# Designing a nanobody against the DNA-binding protein Fis

The target is the DNA-binding protein Fis: MFDQSMTSEALTVTTVTAQDQITQKPLRDSVKASLKNYLGQLNGQEVNDLYELVLAEVEQPLLDMIMQHTRGNQTKAANMMGINRGTLRKKLKKYGMN

The starting nanobody, numbered sequentially along the chain: QVQLQESGGGVVGPGGSLRLACAFSGRSFDLVTMAWFRQTPGEERDFVAAISMTGKRTSYGDFVEGRFTITRDNAKNTVNLQMNFLKPEDTADYYCAAERKSISQPPQYYWGQGTQVTVSS

Backbone model:
Amino acid sequence: MFDQSMTSEALTVTTVTAQDQITQKPLRDSVKASLKNYLGQLNGQEVNDLYELVLAEVEQPLLDMIMQHTRGNQTKAANMMGINRGTLRKKLKKYGMN
Amino acid sequence: QVQLQESGGGVVGPGGSLRLACAFSGRSFDLVTMAWFRQTPGEERDFVAAISMTGKRTSYGDFVEGRFTITRDNAKNTVNLQMNFLKPEDTADYYCAAERKSISQPPQYYWGQGTQVTVSS
Repeated sequence: MFDQSMTSEALTVTTVTAQDQITQKPLRDSVKASLKNYLGQLNGQEVNDLYELVLAEVEQPLLDMIMQHTRGNQTKAANMMGINRGTLRKKLKKYGMN
Repeated sequence: QVQLQESGGGVVGPGGSLRLACAFSGRSFDLVTMAWFRQTPGEERDFVAAISMTGKRTSYGDFVEGRFTITRDNAKNTVNLQMNFLKPEDTADYYCAAERKSISQPPQYYWGQGTQVTVSS
């Protein structure tokens, strides 16, 4: 079923060039690699903040780049991110970007 | 740049109470674990209390024996140490500390300047 939520990746999966593969590593693979290394170094230590730590690694650069792109326009930034303005303001405050 | 500033130290009689505060300035207070340590001259710093990034988990040094309570306010970028039933042996410089953990880099540690607590006999 095609609708406006289908990703362009699903529509273009049959035509991948070597150039495209060289230019970027999938973000999810980078997250997994970092986590594999982190978990391997715990040496039996208890971890209880991991969800928030991993979430922050993605949220901070996302907010930084979208706010830069919108030149500080929070309404446009919230629209681009698909979240309401109140949620955006809360996240910006969390990371000291307000 | 991260800076920590303690306040609330002073002189109190045995059995008394004090409330220490630590003001955090810098980015992302919500992403640091906060702690209190104390030190007497000539000795290593002793762990007093720690509180997780969200405030949902706390831990205390054995000598605290339920007398101290650590709290944090992520809206005000502060952490507090409520100290009750103070004893002369609680006399020390009290230091606020922050740990910024990362899944990809070693943790970073920050220390305040300290605030003196004196419990006079």

Every structure and outcome described here is predicted by computation, and none has been measured.

## Positions across the three CDRs

The first variant, S52T + S102R, comes out level with the starting design in the prediction. It adds a methyl group in CDR2 and a long, positively charged side chain in CDR3. Neither design settles into a reliable position on Fis, so there are no contacts to compare, and the start remains the running best.

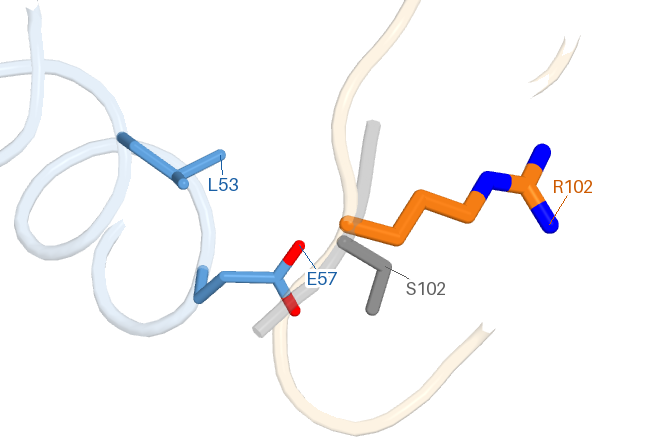
The S102R swap near Fis Leu53 and Glu57, with the old side chain in gray, the new one in orange and target residues in blue. Dashes in these pictures mark polar contacts in a single prediction; a bond that most other predictions lack is treated as absent in the text.

S28Y + F29Y also leaves the prediction about where it was. Two neighbouring CDR1 positions now carry aromatic rings tipped with hydroxyls, but the nanobody's placement stays uncertain, and the pair is set aside.

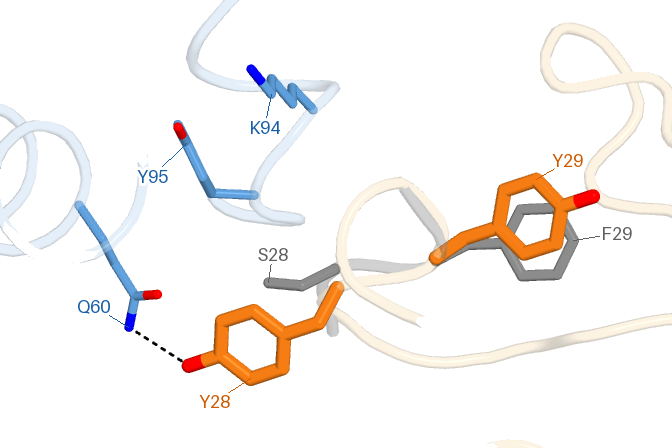
S28Y + F29Y, shown with Fis Gln60, Lys94 and Tyr95.

With S28N, the variant again ties with the start. An amide offers more ways to hydrogen-bond than a hydroxyl does, yet no dependable arrangement of the two proteins emerges. Ser28 stays.

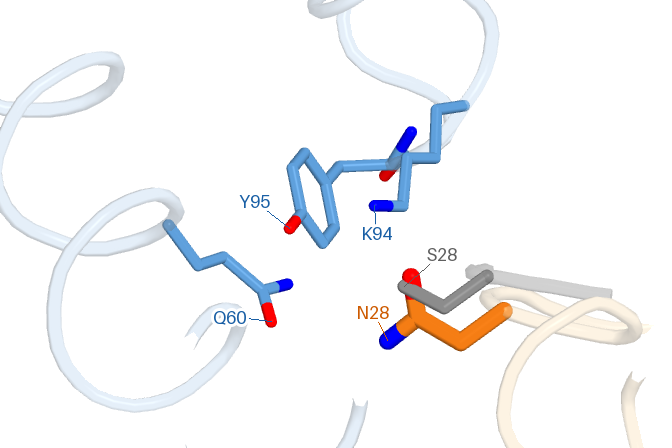
S28N, shown with Fis Gln60, Lys94 and Tyr95.

S28P + L31D comes out behind in the prediction and is dropped. Proline restricts the CDR1 backbone, while aspartate puts a charge in place of a hydrophobic side chain. Either could be costly, but without a trustworthy model of the complex the cause is unknown.

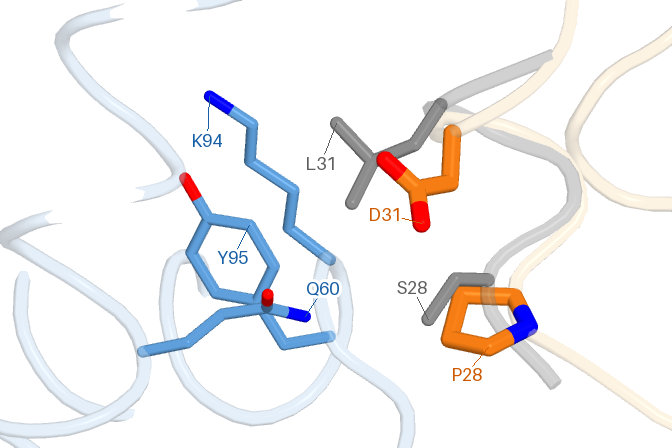
S28P + L31D near Fis Gln60, Lys94 and Tyr95, with the old binder laid onto the new pose.

The prediction also puts M53H + S102V behind the start. A flexible CDR2 methionine becomes a polar ring, and a CDR3 serine becomes branched and nonpolar. The docking is still unresolved, so contacts cannot explain the decline, and neither swap is kept.

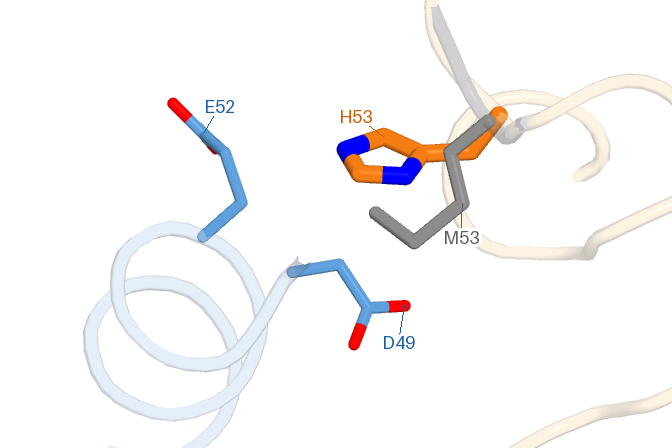
M53H near Fis Asp49 and Glu52, with the old binder laid onto the new pose.

D30E + L31R makes no appreciable difference. These swaps lengthen an acidic side chain in CDR1 and place a basic one beside it, without giving the nanobody a definite site. The start is still the running best.

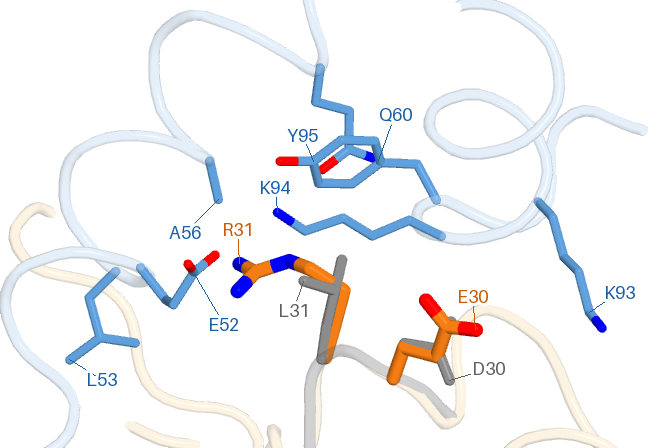
D30E + L31R near Fis Glu52, Leu53, Ala56, Gln60 and Lys93 to Tyr95, with the old binder laid onto the new pose.

## CDR2 and CDR1

R57H comes out ahead in the prediction and becomes the running best. The nanobody now has a credible pose, with His57 of CDR2 resting against Asn48 in a loop of Fis. A compact, mostly neutral ring may fit beside this amide more readily than a long, charged arginine does. Because the swap is made alone, the improvement can be assigned to it.

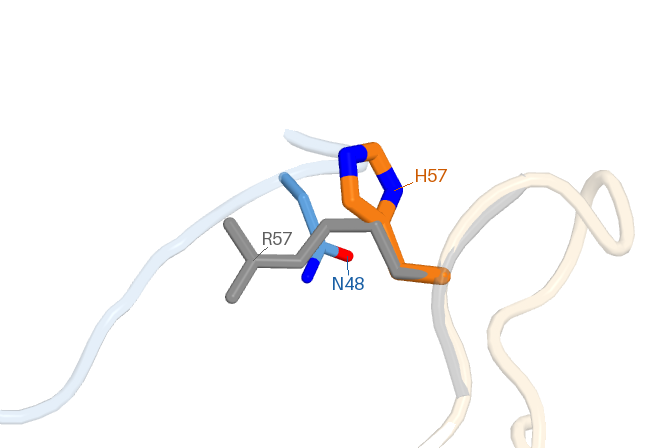
R57H beside Fis Asn48, with the old binder laid onto the new pose.

Made on this new background, D30G finishes even with the running best and is not retained. Asp30 in CDR1 only grazes Fis Lys94, and so does the glycine. Opposite charges might suggest an important pairing, but removing the carboxylate shows little sign of one.

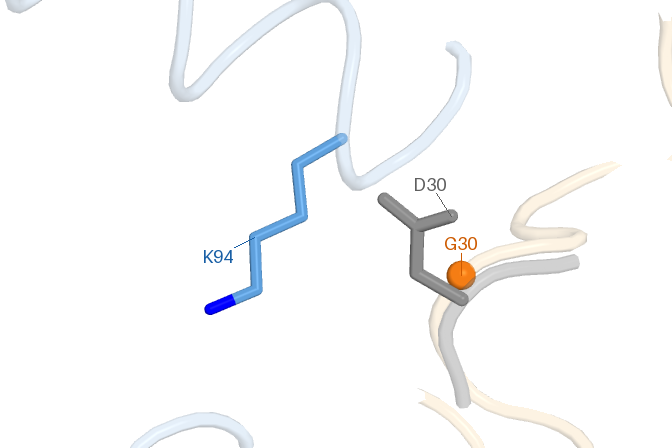
D30G, shown with Fis Lys94.

## CDR3 and its partners in CDR1

I103S falls far behind in the prediction. Ile103 in CDR3 lies against Ser34, Leu35, Tyr38, Leu53 and Glu57, all in helices of Fis, and with serine in its place the pose is no longer reliable. A branched hydrocarbon suits this partly hydrophobic patch, which a small polar residue probably cannot fill. Ile103 is retained.

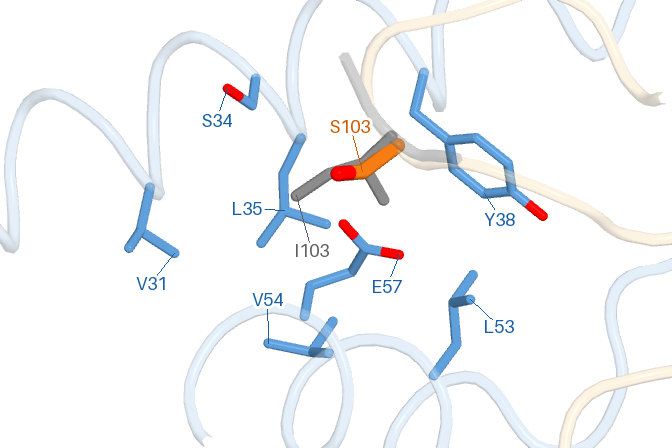
I103S, shown with Fis Val31, Ser34, Leu35, Tyr38, Leu53, Val54 and Glu57.

S28R + S102A likewise comes out far behind and is discarded. In the running best, the nanobody's Ser28 hydrogen-bonds to the backbone of Fis Tyr95, and its Ser102 to Fis Glu57. The variant has no well-defined placement. Losing these bonds may matter, as may the bulk and charge of arginine, but the two swaps cannot be judged separately.

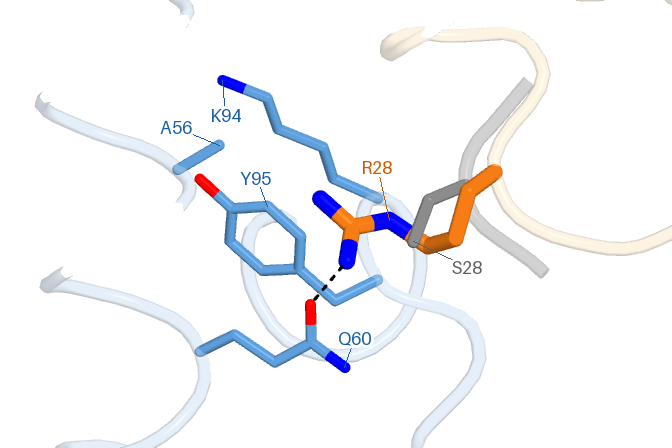
S28R, shown with Fis Ala56, Gln60, Lys94 and Tyr95.

For Y109M the prediction is essentially unchanged. Neither tyrosine nor methionine at this CDR3 position keeps a consistent hold on the target. The pose shifts and brings Ile103 against Fis Val54, but that yields no overall advantage, so Tyr109 stays.

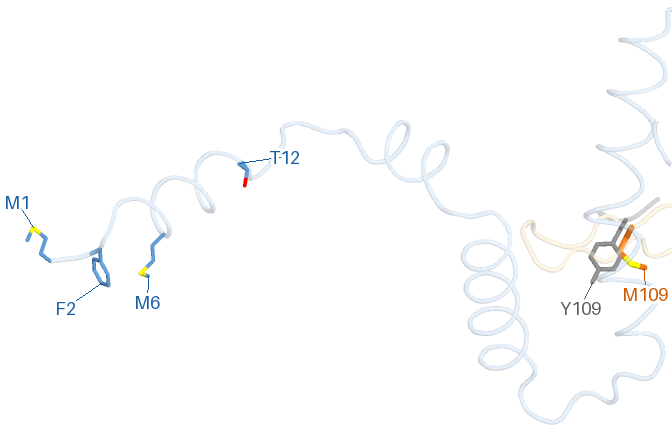
Y109M, shown with Fis Met1, Phe2, Met6 and Thr12.

D30E + S104G moves ahead in the prediction, and both swaps are carried forward. The altered residues do little directly: Glu30 brushes Fis Lys94 as Asp30 did, and Gly104 gives up the faint contacts of Ser104 with Fis Ser34 and Glu57.

The larger change is a shift in pose. In CDR2, Ser52 and Thr54 now hydrogen-bond to Fis Asp49, with Thr54 using both its side chain and its backbone. Meanwhile the Ser28 and Ser102 hydrogen bonds disappear, and Leu31 leaves Fis Ala56. Surrounding a carboxylate with donors plausibly outweighs those losses. Glycine may let CDR3 adjust, though neither swap can take the credit alone.

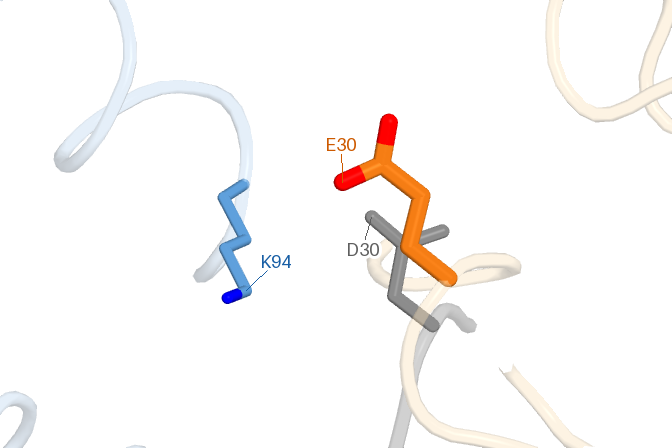
D30E, shown with Fis Lys94.

I103N ends up far behind the new running best. Ile103 at this stage packs against Fis Ser34, Tyr38, Leu53, Val54 and Glu57, and its backbone hydrogen-bonds to Glu57. With asparagine, confidence in the pose is lost. Asparagine is much closer to isoleucine in size than serine is, so the two results together suggest that this site needs nonpolar character as well as volume. Isoleucine stays.

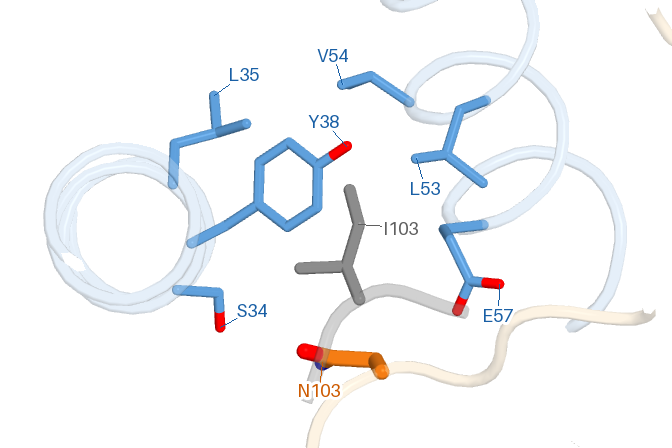
I103N, shown with Fis Ser34, Leu35, Tyr38, Leu53, Val54 and Glu57.

R100L draws level with the running best and is not adopted. Neither residue at this CDR3 position makes a persistent contact with Fis in these models, which may be why exchanging a charge for a hydrocarbon matters so little.

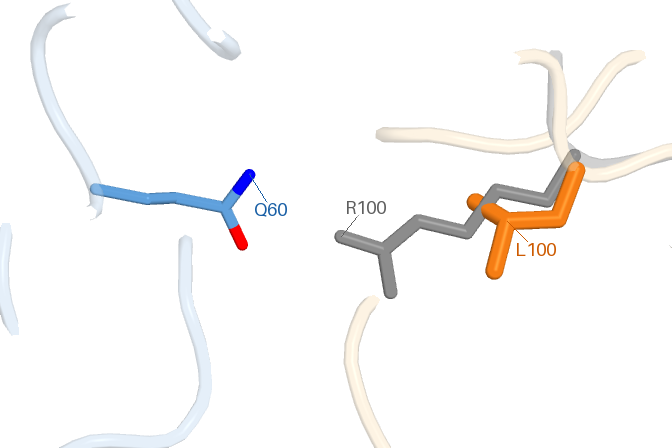
R100L, shown with Fis Gln60.

The prediction places R27W + S102F ahead, making it the running best. In CDR3, Ser102 had only skimmed Fis Tyr38 and Glu57, whereas Phe102 packs against Glu57. In CDR1, Arg27 had lightly touched Fis Gly96, and Trp27 lightly touches both Gly96 and Lys94. The pose shifts as well, bringing Ser28 against Lys94. Aromatic rings can cover the hydrocarbon portions of charged side chains, so added packing is a reasonable explanation, but the gain belongs to the pair.

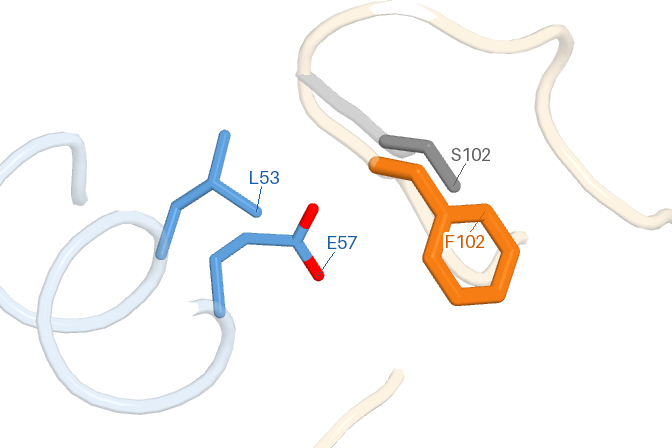
S102F, shown with Fis Leu53 and Glu57.

## The CDR1 and CDR2 contact surfaces

S28M comes out ahead in the prediction and is kept. Ser28 had packed against Fis Lys94 and shared a backbone-to-backbone hydrogen bond with it, while Met28 has no lasting contact with the target. The pose shifts, however, and neighbouring Trp27 now packs against Fis Tyr95. The benefit therefore seems indirect, perhaps arising from a placement of CDR1 that brings the two aromatic residues together.

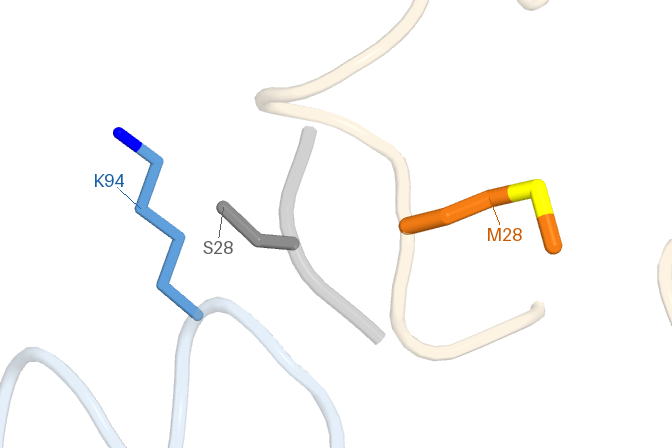
S28M, shown with Fis Lys94.

L31Q + T54S slips behind the running best and is not carried forward. Leu31 packs against Fis Lys94 and Tyr95; glutamine keeps the Tyr95 contact but trades the Lys94 packing for a hydrogen bond to that residue's backbone. Ser54 preserves the hydrogen bonds to Fis Asp49 but, lacking threonine's methyl group, no longer packs against Asp49 and Glu52. The extra hydrogen bond apparently fails to repay the lost packing, although the cost cannot be divided between the swaps.

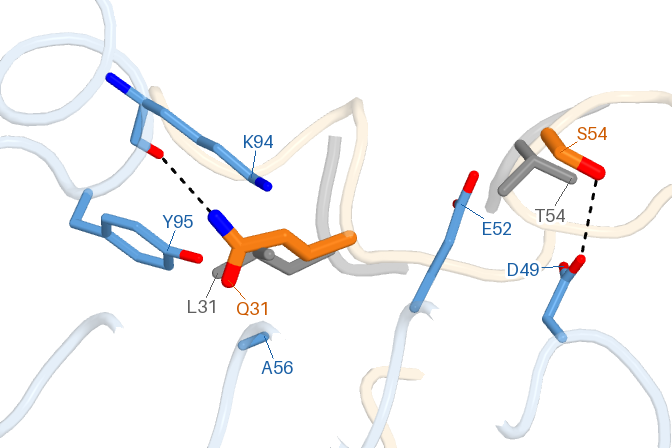
L31Q + T54S, shown with Fis Asp49, Glu52, Ala56, Lys94 and Tyr95.

K56R brings no real change in the prediction. Lys56 in CDR2 has no stable contact with the target, and arginine, in a shifted pose, only just reaches Fis Asp49. The swap conserves the positive charge and adds little else, so Lys56 remains.

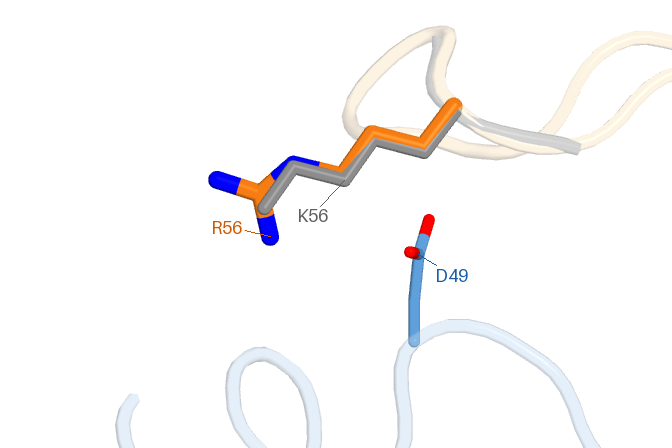
K56R near Fis Asp49, with the old binder laid onto the new pose.

## The overall best design

The best design carries R27W + S28M + D30E + R57H + S102F + S104G. It comes out far ahead of the start in the prediction, and its interface is modelled with moderate confidence.

Its sequence is: QVQLQESGGGVVGPGGSLRLACAFSGWMFELVTMAWFRQTPGEERDFVAAISMTGKHTSYGDFVEGRFTITRDNAKNTVNLQMNFLKPEDTADYYCAAERKFIGQPPQYYWGQGTQVTVSS

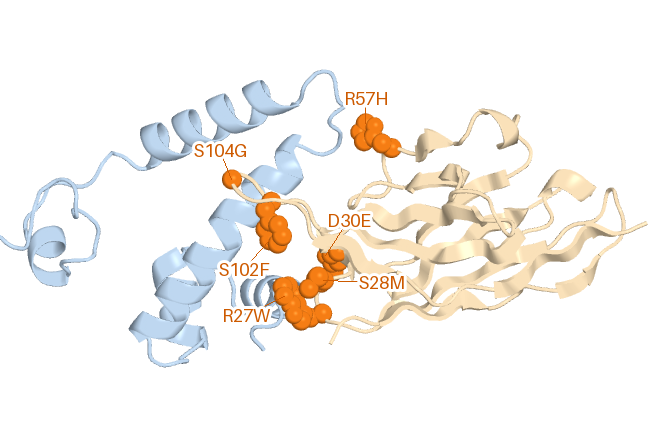
The whole final complex, with Fis in pale blue, the nanobody in pale orange and the side chains that differ from the start as orange spheres.

## What Fis wants from a binder

In CDR3, the predictions favor a branched hydrophobic side chain at position 103. Isoleucine covers Fis Ser34, Tyr38, Leu53, Val54 and Glu57, and its backbone bonds to Glu57. Beside it, Phe102 packs against Fis Glu57 and Lys101 against Fis Leu53. Arg100 hydrogen-bonds to Fis Gln60 in the final model, although leucine did about as well in an earlier background.

In CDR2, they favor hydrogen-bond donors around Fis Asp49, supplied by Ser52, Thr54 and the backbone at positions 53 and 54. Met53 and Thr54 add packing against Fis Asp49 and Glu52. Histidine is preferred to arginine at position 57, where it both packs against Fis Asn48 and hydrogen-bonds to it.

In CDR1, they favor packing over the target's Lys94 to Gly96 stretch, provided by the aromatic Trp27, the aliphatic Leu31 and Glu30. Met28 appears to help indirectly.

Above all, the predictions argue against a polar replacement for Ile103. More tentatively, they discourage giving up the packing of Leu31 and Thr54 together, and they offer little reward for the swaps tried at peripheral positions 56 and 109.